Biochemist: The target is a calpain catalytic domain-containing protein from Dermabacter, possibly just one domain of it, and the binder is an 83-residue minibinder.

Target sequence: MIRHTLTALFPPHARESGEPPLGPHADHYEAWSGVLSFSRRPRQGALGDCWLMAPMLAIHALDPEFFANAIKVQPGSPKALARVFVEGAPAWRSVNMRFPATERGHFAYATEEGGGPGWPGILEKACAAEFAGSYAWIARGFAKWGFPALSGVRASTRLTLPSPGEVEDLLAKRRPIVASTHMFSPALSRKRQSGAIPPMHVMAVVGAKPNTGEIVLRNPWRPGAWVTLNKREFRRAFLSVDVLDQPLGRSRKGS

Starting binder: SSEADKKDSEAFLALARENQQVFLPIVPEIAEALETNKFSKAELQMIGHFVIAHAHFFKRILEKGDSADVDDDDEELVELDLD

Where does the binder sit?

Structural biologist: Its two helices cover the target's H182, M183, F184 and L239. Its acidic tail passes the target's basic helix, bearing R232, R235 and R236, then follows T157 to T160. All structures and outcomes here are computed predictions, with none measured by experiment.

Biochemist: Take H56→W, in the binder's second helix, where histidine rests against target L159. Is the variant predicted to bind more strongly than the starting design?

Structural biologist: No, about equally. Tryptophan still meets L159, so the larger ring seems to add little, and the binder's tail loses some backbone hydrogen bonding to target T160. The starting design remains the incumbent, our best so far.

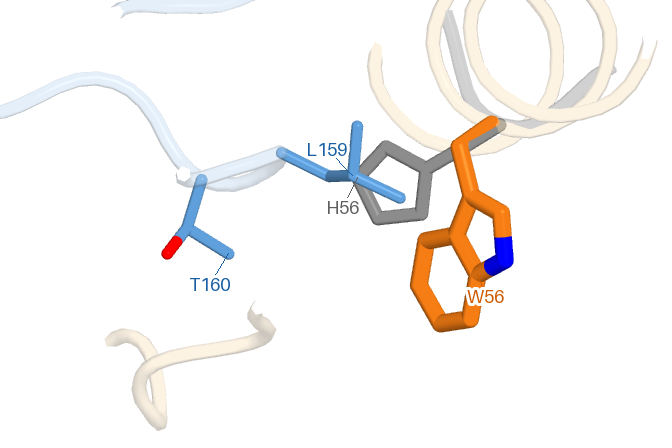
H56→W beside target L159 and T160, with the old side chain gray, the new one orange and target residues blue. Here and below, any dashes link polar atoms that lie close in one sampled model; some don't hold up in repeat predictions, and the text doesn't count them.

Biochemist: Binder F57, next door, contacts target H182, R236, F238 and L239. Is predicted binding preserved, improved or reduced following F57→I?

Structural biologist: Greatly reduced, and the binder cannot be placed reliably. Isoleucine is hydrophobic too, but probably lacks the reach and flat face to fill this pocket.

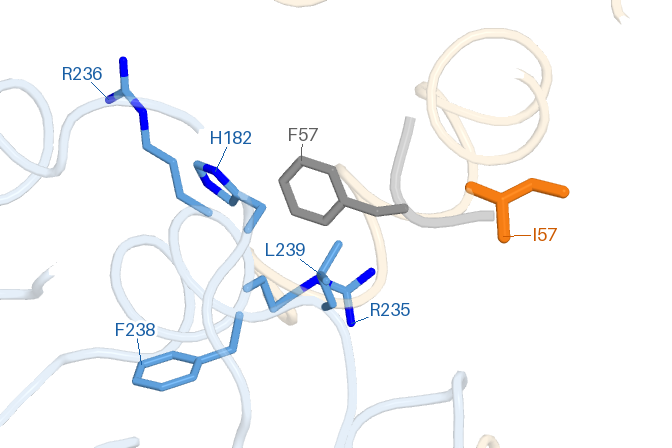
F57→I laid onto the incumbent's pose, with target H182, R236, F238 and L239.

Biochemist: In the tail, V78 touches target L159 and forms backbone hydrogen bonds with L159 and T160. Does V78→I enhance binding in the model?

Structural biologist: No, it is essentially unaltered, as are the contacts. The pairing uses main-chain atoms, which either residue supplies, so valine stays.

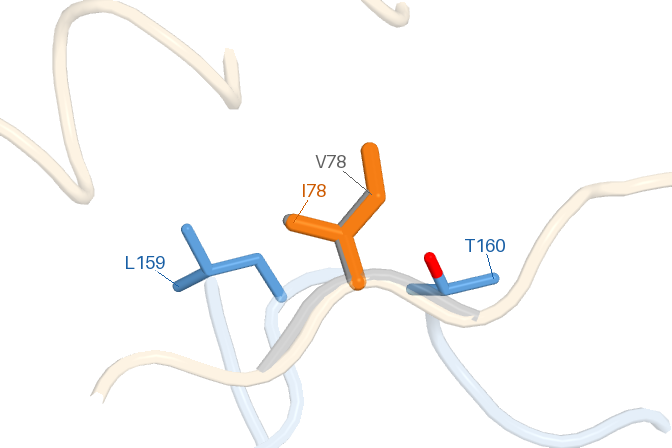
V78→I next to target L159 and T160.

Biochemist: H54, in the second helix, nestles against target H182, M183 and L239 and hydrogen-bonds to the M183 backbone. Is H54→R expected to be a stronger binder?

Structural biologist: No, far weaker, with no dependable binding mode. The compact ring likely combines a close fit with a well-placed hydrogen bond, which a long, charged arginine would struggle to reproduce.

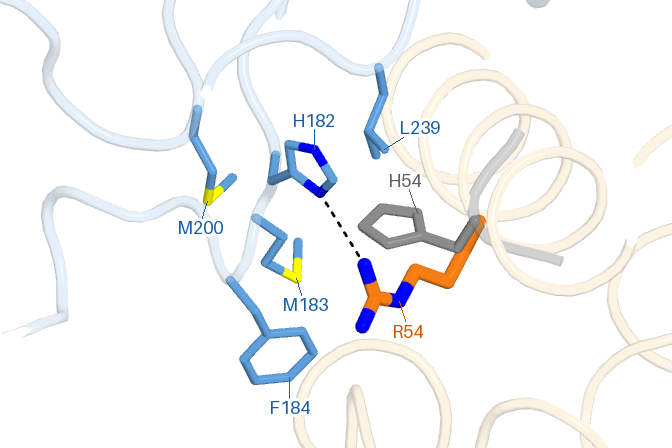
H54→R amid target H182, M183, F184 and L239.

Biochemist: A42, early in that helix, has no consistent contact with the target. What happens to predicted binding with A42→P?

Structural biologist: It improves, and this design becomes the incumbent. Proline makes no consistent contact either, though binder D72 now touches target K231. Proline can suit a helix's first turn, but the contacts don't explain the gain.

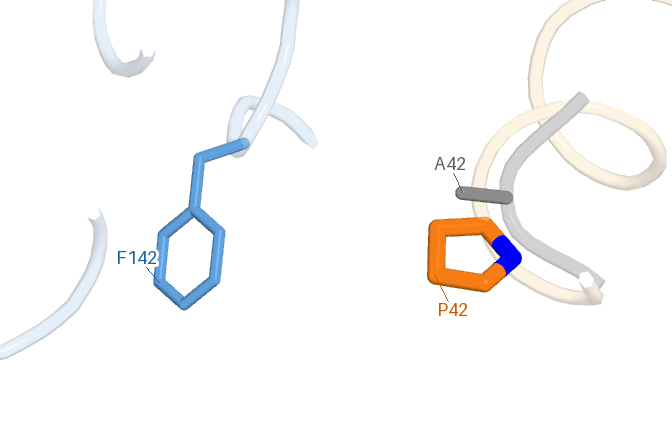
A42→P near target F142.

Biochemist: Tail residue A68 only grazes target K231 and R232. Does A68→E enhance modelled binding?

Structural biologist: No, it stays level. Glutamate hydrogen-bonds to target N230 and lies against R232, while binder D72 gains a salt bridge to K231. Such polar contacts may barely repay the cost of shedding water. Alanine stays.

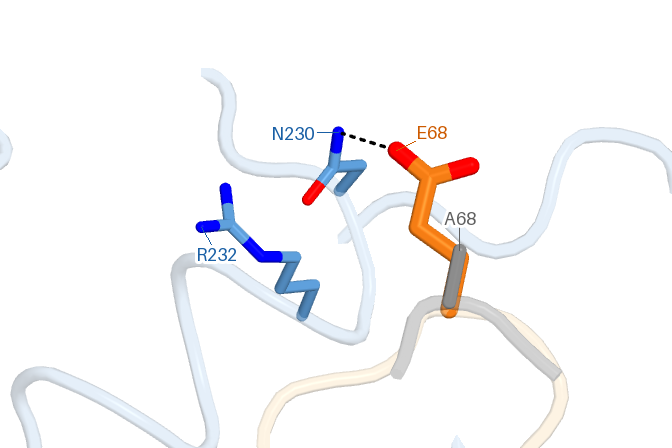
A68→E with target N230 and R232.

Biochemist: Farther along the tail, E79 brushes target S156, T157 and R158. Is E79→S predicted to bind more tightly?

Structural biologist: No, more weakly, so it is dropped. Serine only skims T157 to L159. Elsewhere, binder F23 loses target M183 and D72 loses K231, while M46 gains W145. Serine might leave the tail floppier, but the local contacts offer no clear cause.

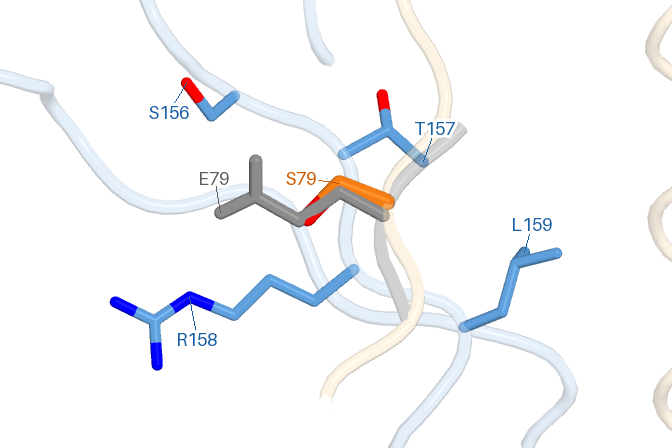
E79→S alongside target S156 to L159.

Biochemist: In the first helix, L15 leans on target F184 and L188. Is computed binding preserved, improved or reduced following L15→E?

Structural biologist: Improved, giving a new incumbent that also carries P42. Glutamate keeps L188 but releases F184. Binder V22 now meets F184, I26 meets M183, and H49 hydrogen-bonds to S240. Some contacts go, including binder S9 with R232, F23 with M183 and F57 with F238. The helices may settle more favorably over the hydrophobic loop, and an acid suits this basic target.

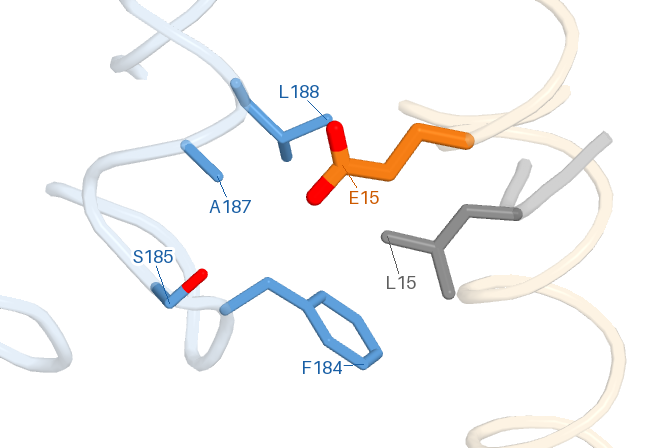
L15→E near target F184, A187 and L188.

Biochemist: Back to E79, with its glancing contact along target S156 to R158. Does E79→I enhance predicted binding?

Structural biologist: No, it is about the same, and glutamate stays. Isoleucine brushes the same residues, while binder D8 loses a salt bridge to R190 and V78 a backbone bond to T160. The charge thus looks dispensable. Isoleucine may hold an extended chain better than serine, though they were tried on different incumbents.

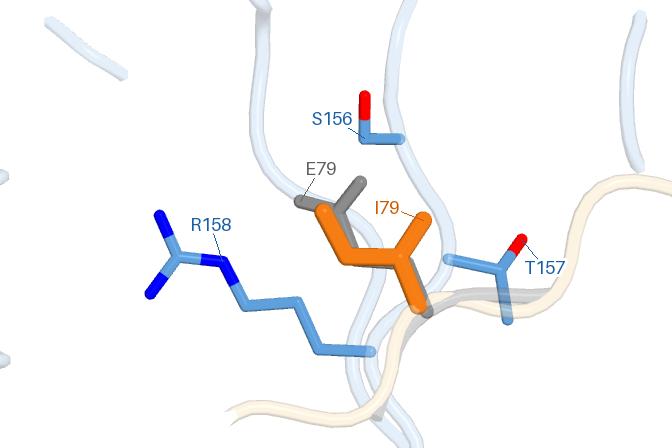
E79→I alongside target S156, T157 and R158.

Biochemist: H56 still rests on target L159. Would H56→F be a stronger binder by prediction?

Structural biologist: No, equivalent. Phenylalanine reaches T160 as well, and binder R60 gains a bond to the L159 backbone, but binder D8, H49 and D66 each lose a polar contact. The position seems to accept various rings without rewarding them, so histidine stays.

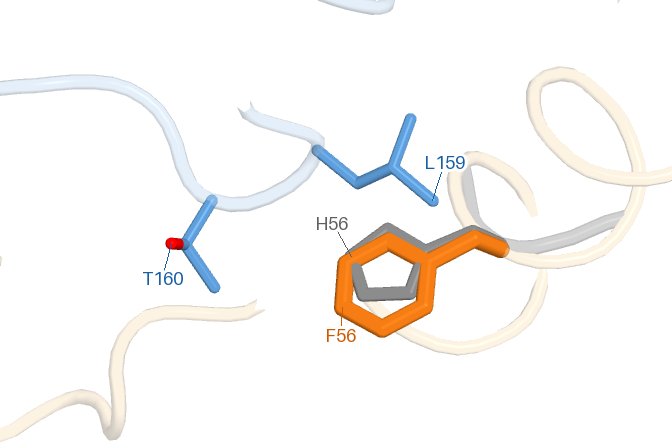
H56→F against target L159 and T160.

Biochemist: On this incumbent, A68 again just skims target K231 and R232. How does predicted binding respond to A68→E here?

Structural biologist: It is preserved. This time glutamate forms a salt bridge with R232, and binder F57 picks up L188. Binder D66 already pairs with that arginine, so another acid may be redundant. The mutation is not kept.

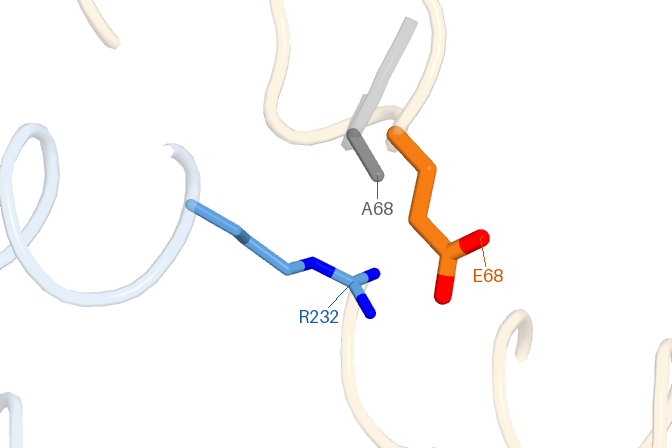
A68→E beside target R232.

Biochemist: A11, in the first helix, has no regular partner on the target. Does A11→E enhance binding in the model?

Structural biologist: No, it is unaltered, and alanine stays. Glutamate finds no partner either. Elsewhere, binder D8 loses target R190, while H49 gains F142 and D83 gains K144. Extra negative charge apparently does little here.

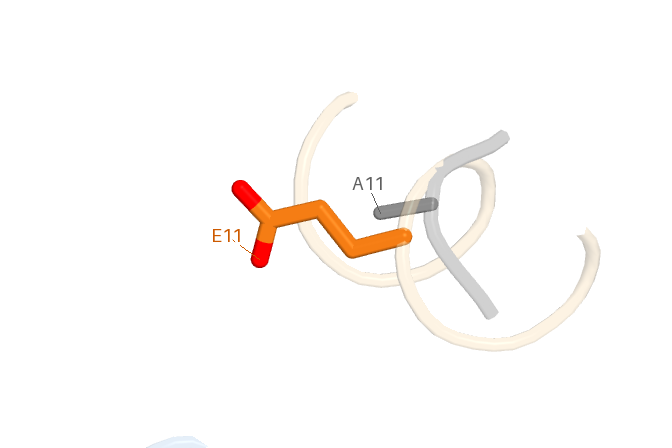
A11→E, with no target residue close enough to draw.

Biochemist: F57 now sits among target H182, R236 and L239. Is F57→K expected to bind more strongly?

Structural biologist: No, far more weakly, and the complex has no trustworthy arrangement. Lysine would bring positive charge beside target arginines and, like isoleucine, it lacks the ring this pocket seems to need.

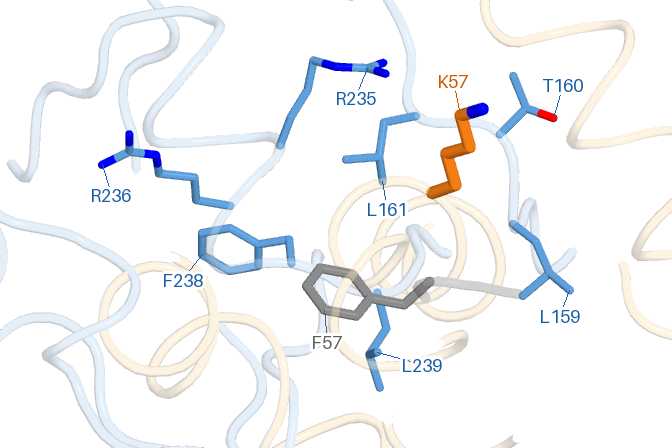
F57→K laid onto the incumbent's pose, with target R235, R236, F238 and L239.

Biochemist: R60, in the second helix, touches target L161 and R235 and hydrogen-bonds to the backbone of R235 and F238. It also lies close to R235's positive charge. Is predicted binding preserved, improved or reduced following R60→E?

Structural biologist: Sharply reduced, with no credible placement of the binder. Arginine donates hydrogen bonds to backbone carbonyls, which glutamate cannot do. Those bonds probably matter much more than the nearby like charge.

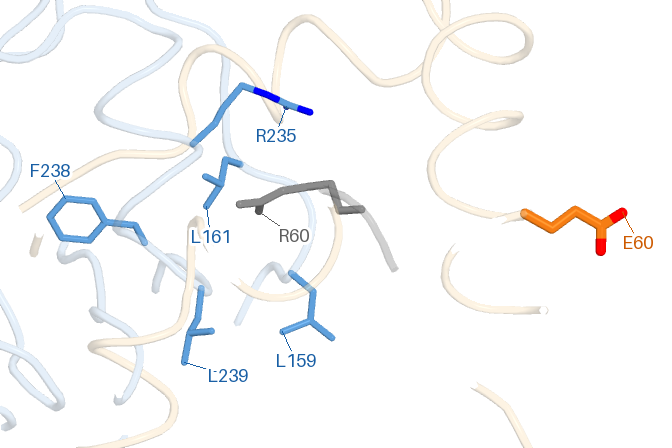
R60→E laid onto the incumbent's pose, with target L161, R235 and F238.

Biochemist: In the incumbent, P42 contacts target W145. Does reverting it, P42→A, enhance computed binding?

Structural biologist: No, it is about unchanged. Alanine lets go of W145 and binder D8 loses R190, but binder E15 pairs with R190, H49 meets F142 and D83 pairs with K144. Proline stays, although its earlier benefit looks doubtful once E15 is present.

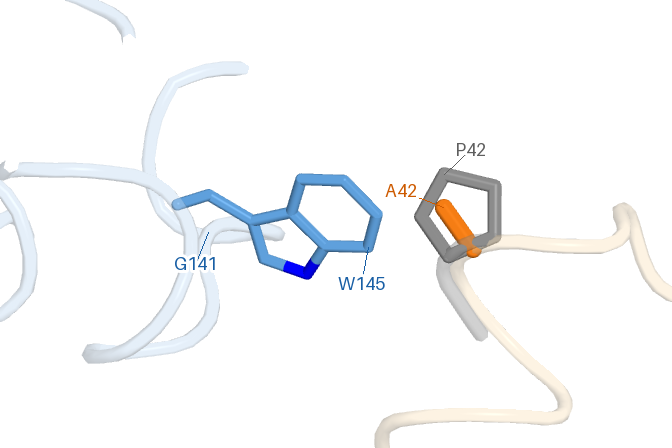
P42→A near target G141 and W145.

Biochemist: Tail residue V70 lies against target R235, and its backbone hydrogen-bonds to K231. Is V70→I predicted to be a stronger binder?

Structural biologist: No, equivalent, so valine stays. Both contacts persist, and binder D83 gains a salt bridge to K144. The extra carbon apparently finds nothing more to cover.

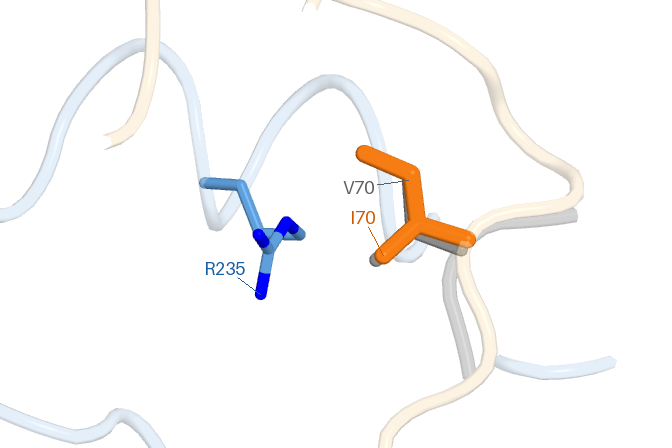
V70→I against target R235.

Biochemist: What about F57→Y, where the phenyl ring meets target H182, R236 and L239? Is predicted binding preserved, improved or reduced?

Structural biologist: Preserved. Tyrosine keeps those contacts and adds hydrogen bonds to H182 and the R236 backbone, without a net gain, so phenylalanine stays. Given isoleucine and lysine, the aromatic ring seems to be what counts.

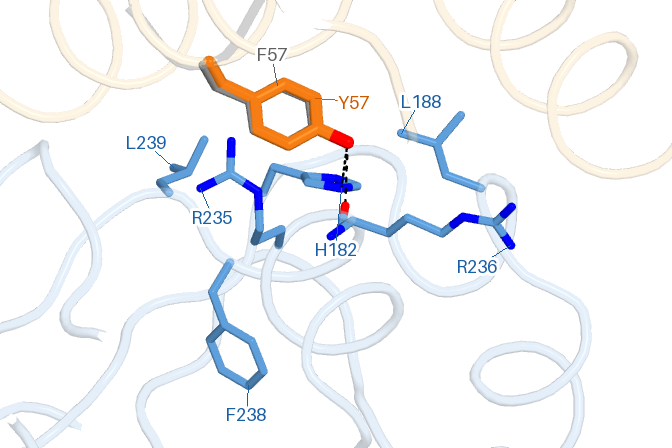
F57→Y among target H182, R236 and L239.

Biochemist: Which design comes out best overall?

Structural biologist: The one carrying A42→P and L15→E. It is predicted to bind far better than the start, with a confidently modelled interface.

Final binder: SSEADKKDSEAFLAEARENQQVFLPIVPEIAEALETNKFSKPELQMIGHFVIAHAHFFKRILEKGDSADVDDDDEELVELDLD

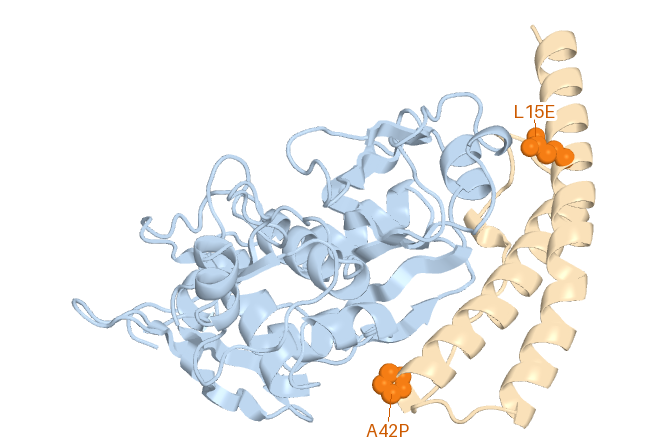
The final complex, with the target pale blue, the binder pale orange and the side chains that differ from the start as orange spheres.

Biochemist: So what does this target want from a binder?

Structural biologist: The predictions favor a second helix with an aromatic ring at 57, phenylalanine or tyrosine, facing target H182, R236 and L239. They favor histidine at 54, bonded to the M183 backbone, and arginine at 60, bonded to the backbone of R235 and F238. Around those, hydrophobic binder residues such as V22, I26, F50 and F58 cover target M183 and F184, though they were never varied. Glutamate is preferred to leucine at 15, and proline at 42 is accepted but perhaps optional.

The modelled tail pairs its backbone with target T157 to T160 and sets D66, D72 and E75 against the basic helix. Different rings at 56, isoleucine at 70, 78 or 79, and extra acids at 11 or 68 make little predicted difference. The predictions argue against serine at 79 and, most of all, against removing the ring at 57, putting arginine at 54 or reversing the charge at 60.